A leucine closes the target sequence, and the starting nanobody reaches it with both CDR1 and CDR3. The target is a DUF493 domain-containing protein from Bacteroidota. Every structure and every change in binding here is computed, not measured.

Target: METDTTEERLTRLLENQQWPLRYMFKFIVPNRDGNVDKVNQLMPSNGKLSYKHTPNLQYVSITCVAQMHSAEEIVGITSRVVAIPGAMAL

Starting nanobody: QVQLAESGGGLVQPGGSLRLSCSASGGFSIFNLVGWYRQAPGKQRELVASINELIDETTNYADSVKGRFTISRDNVEKRVYLEMNNLKPEDTAVYYCNAENLRGDYWGQGTQVTVSS

Here is the predicted structure of the unmutated complex.
């Protein structure tokens, strides 16, 4: 029975890709404790950010589209965001 | 929790067309890789077509279906489609819808496509 972590799935997705590429980060974070700002600070500086709130305003969905130069950059950013309590990478 | 359901399969003559449809409970907005696979009796499941929105929003097709099949995604109707044209007997298989994000992957139960005279 196979169970994959987010990092394992991301690593597989990024194998054998040509670089640079345009990657779409997607995260969901609790709408508290400055979490949106924390995620923003972790995104690449050239990223194009967009946000959606859930209807009850408890969570924020964050999308960042950016040109990325290696799988290590993507995995590194994703790993730091998911360390935020309650954060999920999609 | 997430449920995928295929529809549109059936019996069709060679040269005919079918349109497969896949619905997801809650829609497809949380998925960044969607696709269609097929499995004929006694064979391994194979990719037919996919849409990858995570990397440059690309589509991929198996060589055997290029030019005949088209995958598309409709966010308003919350469906993923496979348009199949110029069907051949070797396209006979159970077709499965697949959707994936970084947290997991999900499969439908399949719909039978049979191409026969």
């Amino acid at each position: 029975m196979e169970t994959d972590t987010t990092e394992e799935r991301l690593t597989r997705l990024l194998e054998n890709q040509q670089w640079p590429l345009r990657y779409m980060f997607k995260f969901i974070v609790p709408n508290r404790d400055g979490n949106v700002d924390k995620v923003n600070q972790l995104m690449p500086s050239n990223g194009k950010l967009s946000y959606k709130h859930t209807p009850n305003l408890q969570y924020v969905s964050i999308t960042c589209v950016a040109q990325m130069h290696s799988a290590e950059e993507i995995v590194g950013i994703t790993s730091r965001v998911v360390a935020i309590p309650g954060a999920m990478a999609l | 929790q997430v449920q995928l359901a295929e529809s549109g399969g059936g019996l069709v003559q060679p040269g005919g067309s079918l349109r497969l449809s896949c619905s997801a409970s809650g829609g497809f907005s949380i998925f960044n890789l969607v696709g269609w696979y097929r499995q004929a009796p006694g064979k391994q499941r194979e990719l037919v077509a996919s849409i990858n929105e995570l990397i440059d929003e690309t589509t991929n097709y198996a060589d055997s279906v290029k030019g005949r099949f088209t995958i598309s995604r409709d966010n308003v109707e919350k469906r993923v489609y496979l348009e199949m044209n110029n069907l051949k007997p070797e396209d006979t298989a159970v077709y499965y819808c697949n959707a994936e994000n970084l947290r997991g992957d999900y499969w439908g139960q399949g719909t039978q496509v049979t191409v026969s005279s």

Numbering runs sequentially along each chain, without an antibody scheme, so that leucine is Leu90. Mutations are always in the binder, and the residues they touch are the target's. Each step is compared with the parent sequence, the best design so far.

## Step 1

Q: Ile55 in CDR2 rests against Gln17 and Leu21, while Leu102 in CDR3 nestles among Thr6, Arg9, Leu10, Ala89 and Leu90. Is isoleucine 55 to tyrosine, with leucine 102 to isoleucine, an upgrade?

A: No, it is a large predicted downgrade. No reliable complex emerges, so contacts cannot apportion the blame.

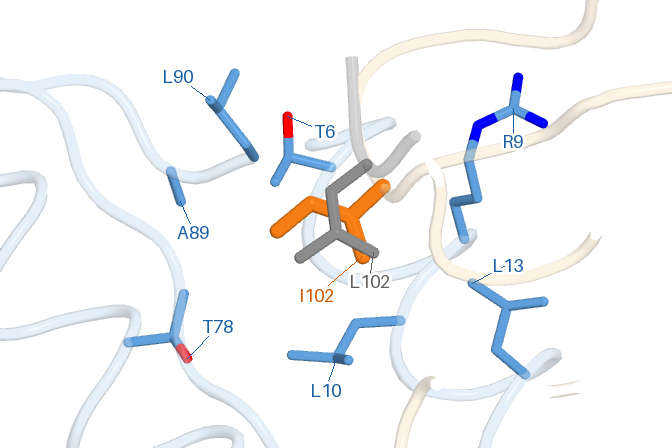
Leucine 102 to isoleucine, old side chain gray and new orange, with target residues including Leu10 and Leu90 in blue. Only one of the repeated predictions is pictured each time, with dashes for its possible hydrogen bonds; some don't hold up in repeat predictions, and the text doesn't count them.

## Step 2

Q: Suppose leucine 102 to valine comes alone, between the target's first helix and Leu90. Is this a poorer binder?

A: Yes, far poorer in prediction, with no dependable pose. Valine is shorter and branches nearer the backbone, so it probably fills this space badly.

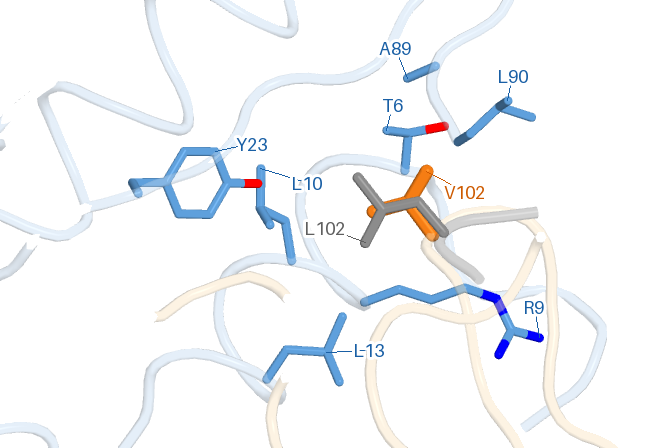
Leucine 102 to valine beside target Thr6, Leu10 and Leu90.

## Step 3

Q: In CDR2, Leu54 touches Leu13 and Tyr23 and pairs backbones with Met24, while Asp56 hydrogen-bonds to Arg22's backbone. After leucine 54 to phenylalanine and aspartate 56 to glutamine, how well does the nanobody bind?

A: Better, by prediction, and this becomes the parent sequence. Phe54 keeps the same partners, Gln56 retains the backbone pairing and lies against Arg22, and binder Asn32 gains a hydrogen bond to Lys26. Either mutation may improve the packing.

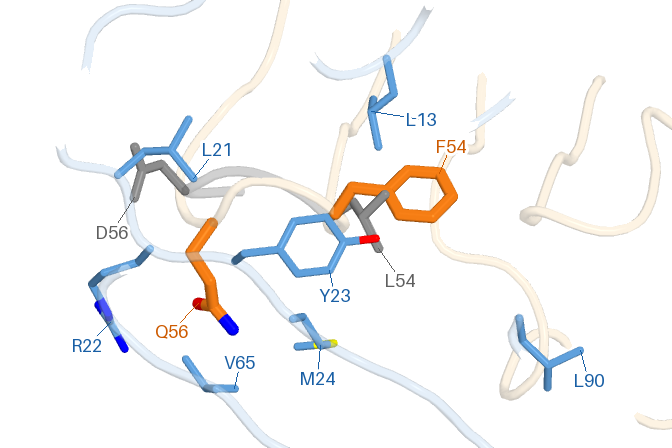
Leucine 54 to phenylalanine and aspartate 56 to glutamine near target Leu13, Arg22 and Tyr23.

## Step 4

Q: Phe31 in CDR1 grazes Lys26, and Glu100 in CDR3 forms a salt bridge with Arg9. With phenylalanine 31 to leucine and glutamate 100 to arginine, does the binder hold on as well?

A: No, it is predicted to hold less well. Neither newcomer makes lasting contact, and binder Asn32 and Asn101 release Lys26 and Leu90, respectively. Repulsion from Arg9 or a shifted CDR1 could be responsible.

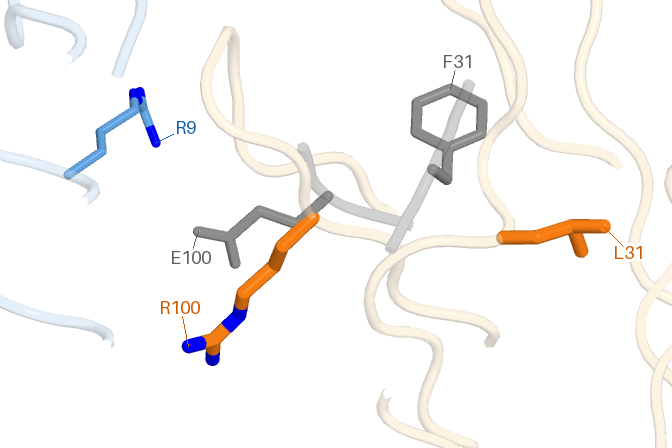
Phenylalanine 31 to leucine and glutamate 100 to arginine, with target Arg9.

## Step 5

Q: Phe54 lies against Leu13 and Tyr23. Is the phenylalanine 54 to tyrosine variant going to bind worse?

A: No, it is expected to bind better, and we carry it forward. Tyr54 also reaches Leu90, binder Leu102 gains a backbone hydrogen bond to Thr6, and binder Asn32 shifts its packing from Lys26 to Met24. The added hydroxyl seems to extend the ring's reach usefully.

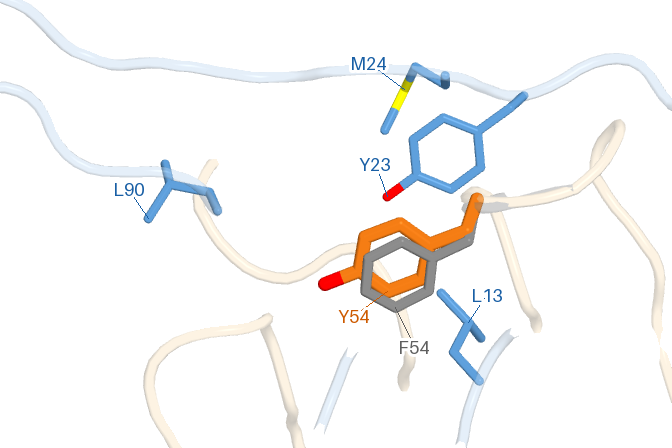
Phenylalanine 54 to tyrosine among target Leu13, Tyr23, Met24 and Leu90.

## Step 6

Q: Tyr54 spans Leu13, Tyr23 and Leu90, and Arg103 in CDR3 leans on Met88 and Leu90. Does tyrosine 54 to methionine, with arginine 103 to tyrosine, favor binding or disfavor it?

A: It strongly disfavors predicted binding. Losing the ring at 54 may matter, but there is no trustworthy structure to check.

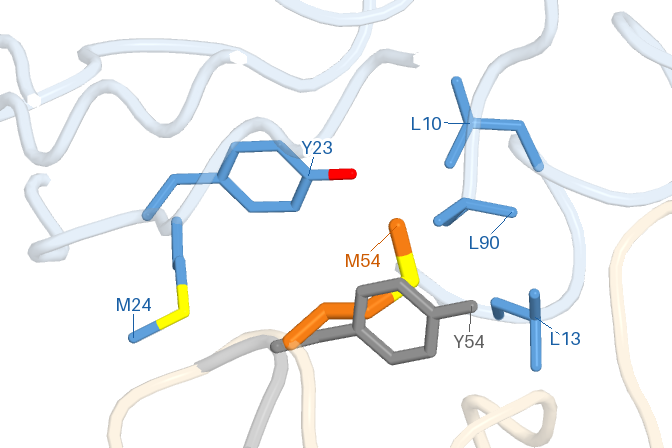
Tyrosine 54 to methionine near target Leu13, Tyr23 and Leu90.

## Step 7

Q: Tyr54 and Gln56 pair backbones with Met24 and Arg22 on a target strand. Is tyrosine 54 to leucine, with glutamine 56 to glycine, an upgrade?

A: No, the computed downgrade is large. The backbone pairing survives, but Leu54 misses Leu90, and binder Asn32 loses Met24 and Lys26. Shorter reach and glycine's flexibility may both contribute.

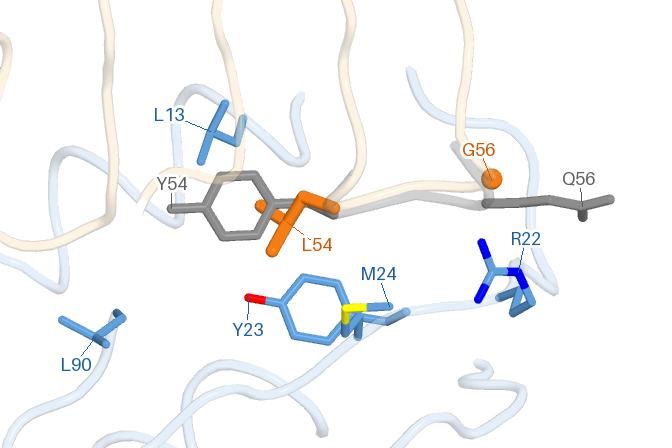
Tyrosine 54 to leucine and glutamine 56 to glycine along target Arg22, Tyr23 and Met24.

## Step 8

Q: Ile55 touches Gln17 and Leu21, and Leu102 sits between the helix and Leu90. Suppose we make isoleucine 55 to leucine and leucine 102 to phenylalanine. Is the binder poorer?

A: Yes, poorer as modelled. Leu55 keeps its partners, Phe102 adds Leu13, and binder Tyr54 hydrogen-bonds to Leu90's backbone, but binder Asp105 loses its salt bridge with Arg9. The added contacts may conceal crowding by the ring.

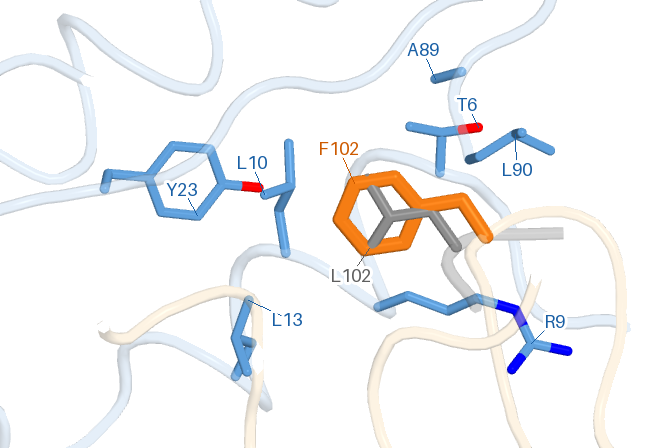
Leucine 102 to phenylalanine among target Arg9, Leu10, Leu13 and Leu90.

## Step 9

Q: Tyr54 meets Leu13, Tyr23 and Leu90. Will the tyrosine 54 to tryptophan variant bind worse?

A: Yes, much worse, the prediction says. Trp54 loses Leu90, binder Asn32 leaves Met24, and binder Leu102 loses its hydrogen bond to Thr6. The bulkier ring probably nudges neighboring loops out of place.

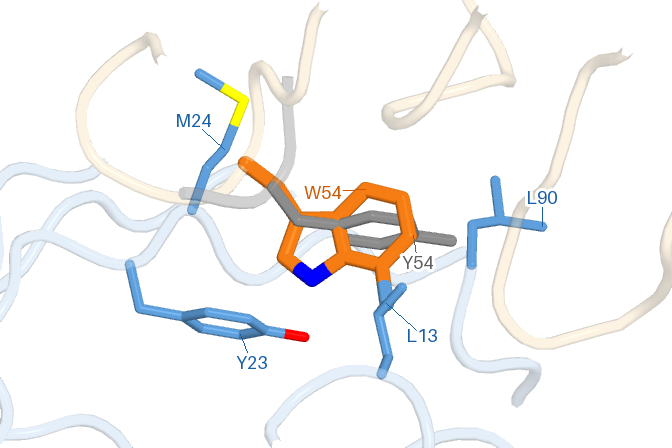
Tyrosine 54 to tryptophan beside target Leu13, Tyr23 and Leu90.

## Step 10

Q: Leu102 and Arg103 both contact Leu90. With leucine 102 to arginine and arginine 103 to methionine, does the binder still hold on as well?

A: No, its predicted hold is far weaker, with no convincing placement. Burying a charge among the target's leucines is a plausible cause.

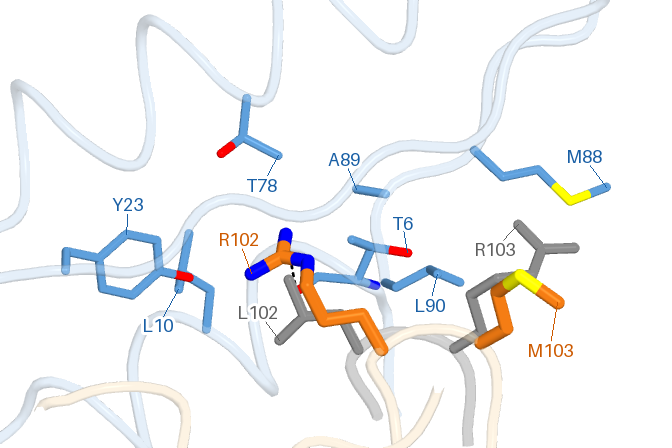
Leucine 102 to arginine and arginine 103 to methionine near target Leu10, Met88 and Leu90.

## Step 11

Q: Arg103 lies along Met88 and Leu90. Is the arginine 103 to leucine variant going to bind worse?

A: No, about equally in prediction, so the parent sequence stays. Leu103 touches the same residues, suggesting that nonpolar contact matters here more than charge.

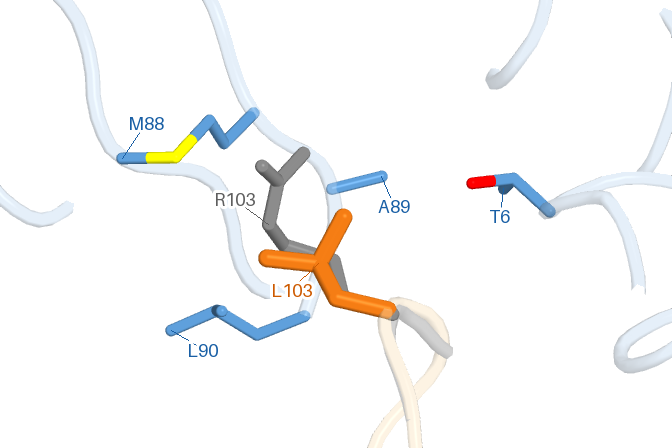
Arginine 103 to leucine beside target Met88 and Leu90.

## Step 12

Q: Ile55 meets Gln17 and Leu21, and Glu100 pairs with Arg9. Does isoleucine 55 to leucine, with glutamate 100 to methionine, favor binding or disfavor it?

A: It favors modelled binding, and both mutations join the parent sequence. Leu55 keeps the same neighbors, Met100 makes no persistent contact, and target Arg9 loses its salt bridges to binder positions 100 and 105. The contacts do not explain this gain.

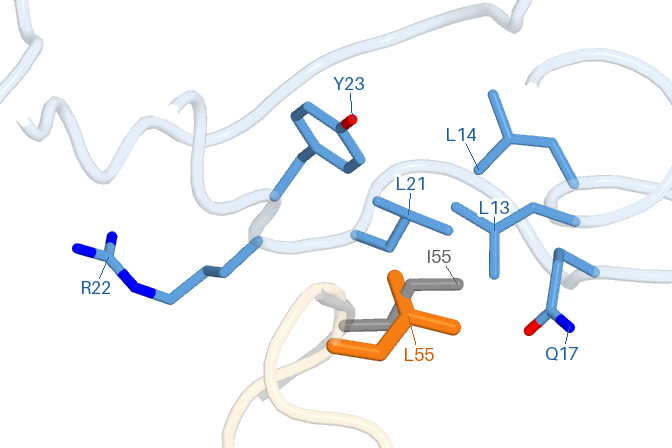
Isoleucine 55 to leucine near target Gln17 and Leu21.

## Step 13

Q: Asn32 in CDR1 touches Met24 and hydrogen-bonds to Lys26 and Leu90's backbone, while Leu102 contacts Thr6, Leu10, Ala89 and Leu90. Is asparagine 32 to lysine, with leucine 102 to isoleucine, an upgrade?

A: No, it is a steep predicted downgrade, and the pose is uncertain. Lysine may repel target Lys26, and isoleucine shares valine's possibly awkward branching.

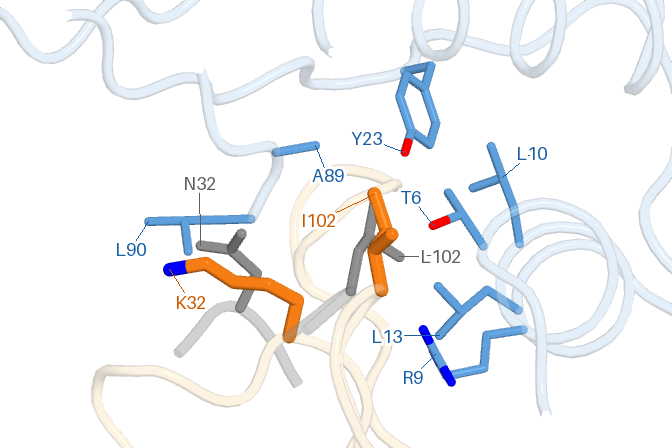
Asparagine 32 to lysine and leucine 102 to isoleucine, with target Thr6, Leu10 and Leu90.

## Step 14

Q: Leu33 in CDR1 brushes Leu13, and Leu55 rests on Gln17 and Leu21. Suppose we make leucine 33 to serine and leucine 55 to isoleucine. Is the binder poorer?

A: Yes, far poorer as computed. Ser33 has no stable contact, Ile55 adds Leu13, and binder Gln56 trades packing against Arg22 for backbone pairing. These changes explain little; perhaps Leu33 supports the binder's own loops.

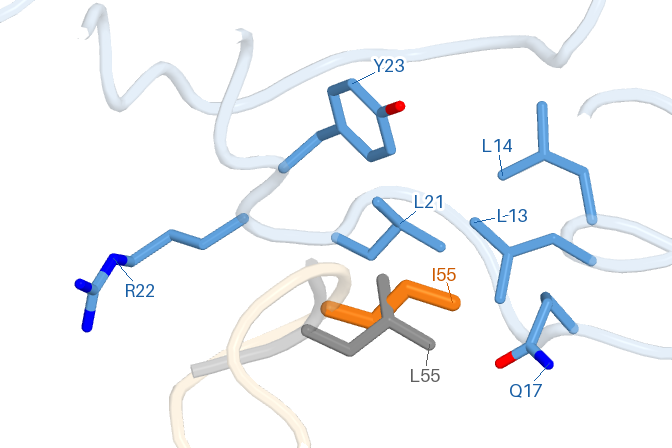
Leucine 55 to isoleucine near target Leu13, Gln17 and Leu21.

## Step 15

Q: Asn32 engages Met24, Lys26 and Leu90. After asparagine 32 to glycine, how well does the nanobody bind?

A: It is expected to bind about as well, and the parent sequence stands. Those contacts vanish, as do others from binder Ser29, Ile30 and Asn101. However, binder Phe31 settles onto the same target residues, apparently compensating.

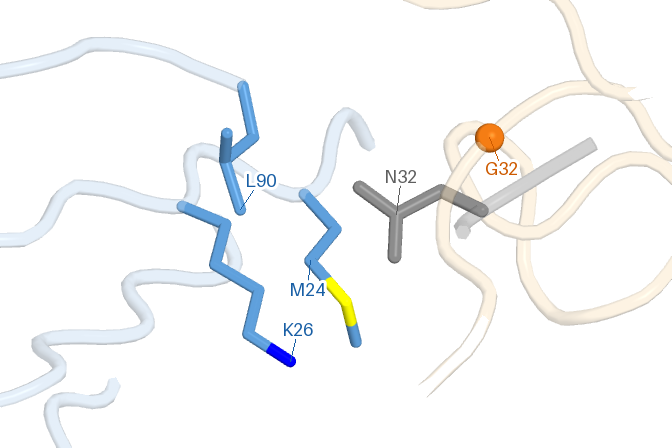
Asparagine 32 to glycine beside target Met24, Lys26 and Leu90.

## Step 16

Q: Tyr54 contacts Leu13, Tyr23 and Leu90, while Gly104 in CDR3 skims Arg9. Does tyrosine 54 to leucine, with glycine 104 to proline, favor binding or disfavor it?

A: It heavily disfavors predicted binding, leaving no credible pose. The lost ring and a proline-stiffened CDR3 are both suspects.

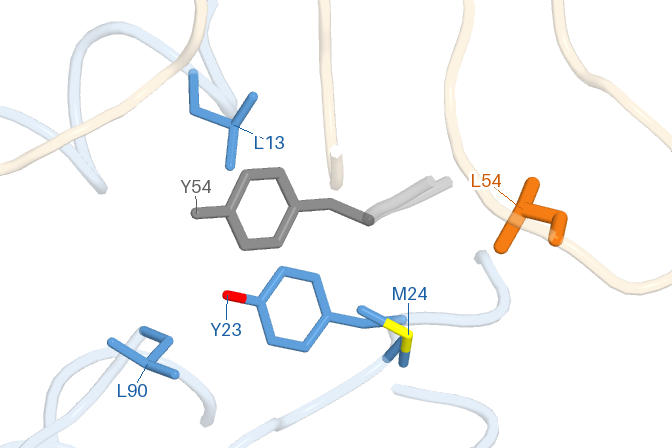
Tyrosine 54 to leucine, laid onto the parent sequence's pose, near target Leu13, Tyr23 and Leu90.

## What the target wants

The best design comes from step 12 and is predicted to bind far better than the start. It carries Tyr54, Leu55, Gln56 and Met100.

Final sequence: QVQLAESGGGLVQPGGSLRLSCSASGGFSIFNLVGWYRQAPGKQRELVASINEYLQETTNYADSVKGRFTISRDNVEKRVYLEMNNLKPEDTAVYYCNAMNLRGDYWGQGTQVTVSS

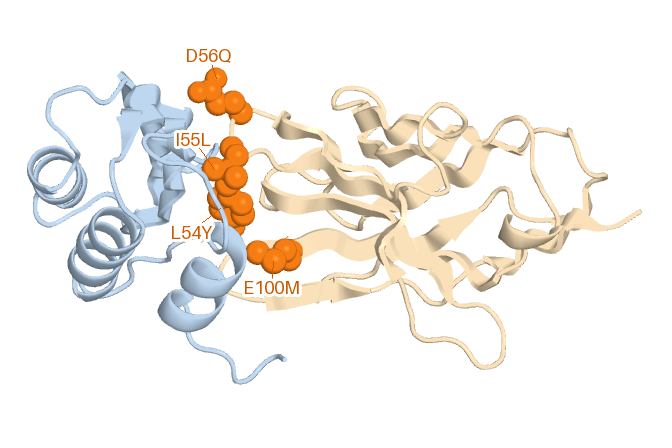
The final complex, target pale blue and binder pale orange, with side chains that differ from the start as orange spheres.

The predictions favor a binder that surrounds target Leu90. At binder position 54 they prefer tyrosine, which links Leu13, Tyr23 and Leu90, over phenylalanine and especially tryptophan. At 102 they prefer leucine, wedged between the helix and the chain's end. Valine there is costly alone, while isoleucine, phenylalanine and arginine appear only in losing pairs.

The favored CDR2 lies along the target strand, with an aliphatic residue at 55 against Leu21 and glutamine at 56 against Arg22, although Leu55, Gln56 and Met100 are never tested alone. Position 103 accepts arginine or leucine against Met88, position 32 accepts asparagine or glycine, and salt bridges to Arg9 appear dispensable. More tentatively, the paired mutations argue against positive charge at 32 or 100, serine at 33, glycine at 56 and proline at 104.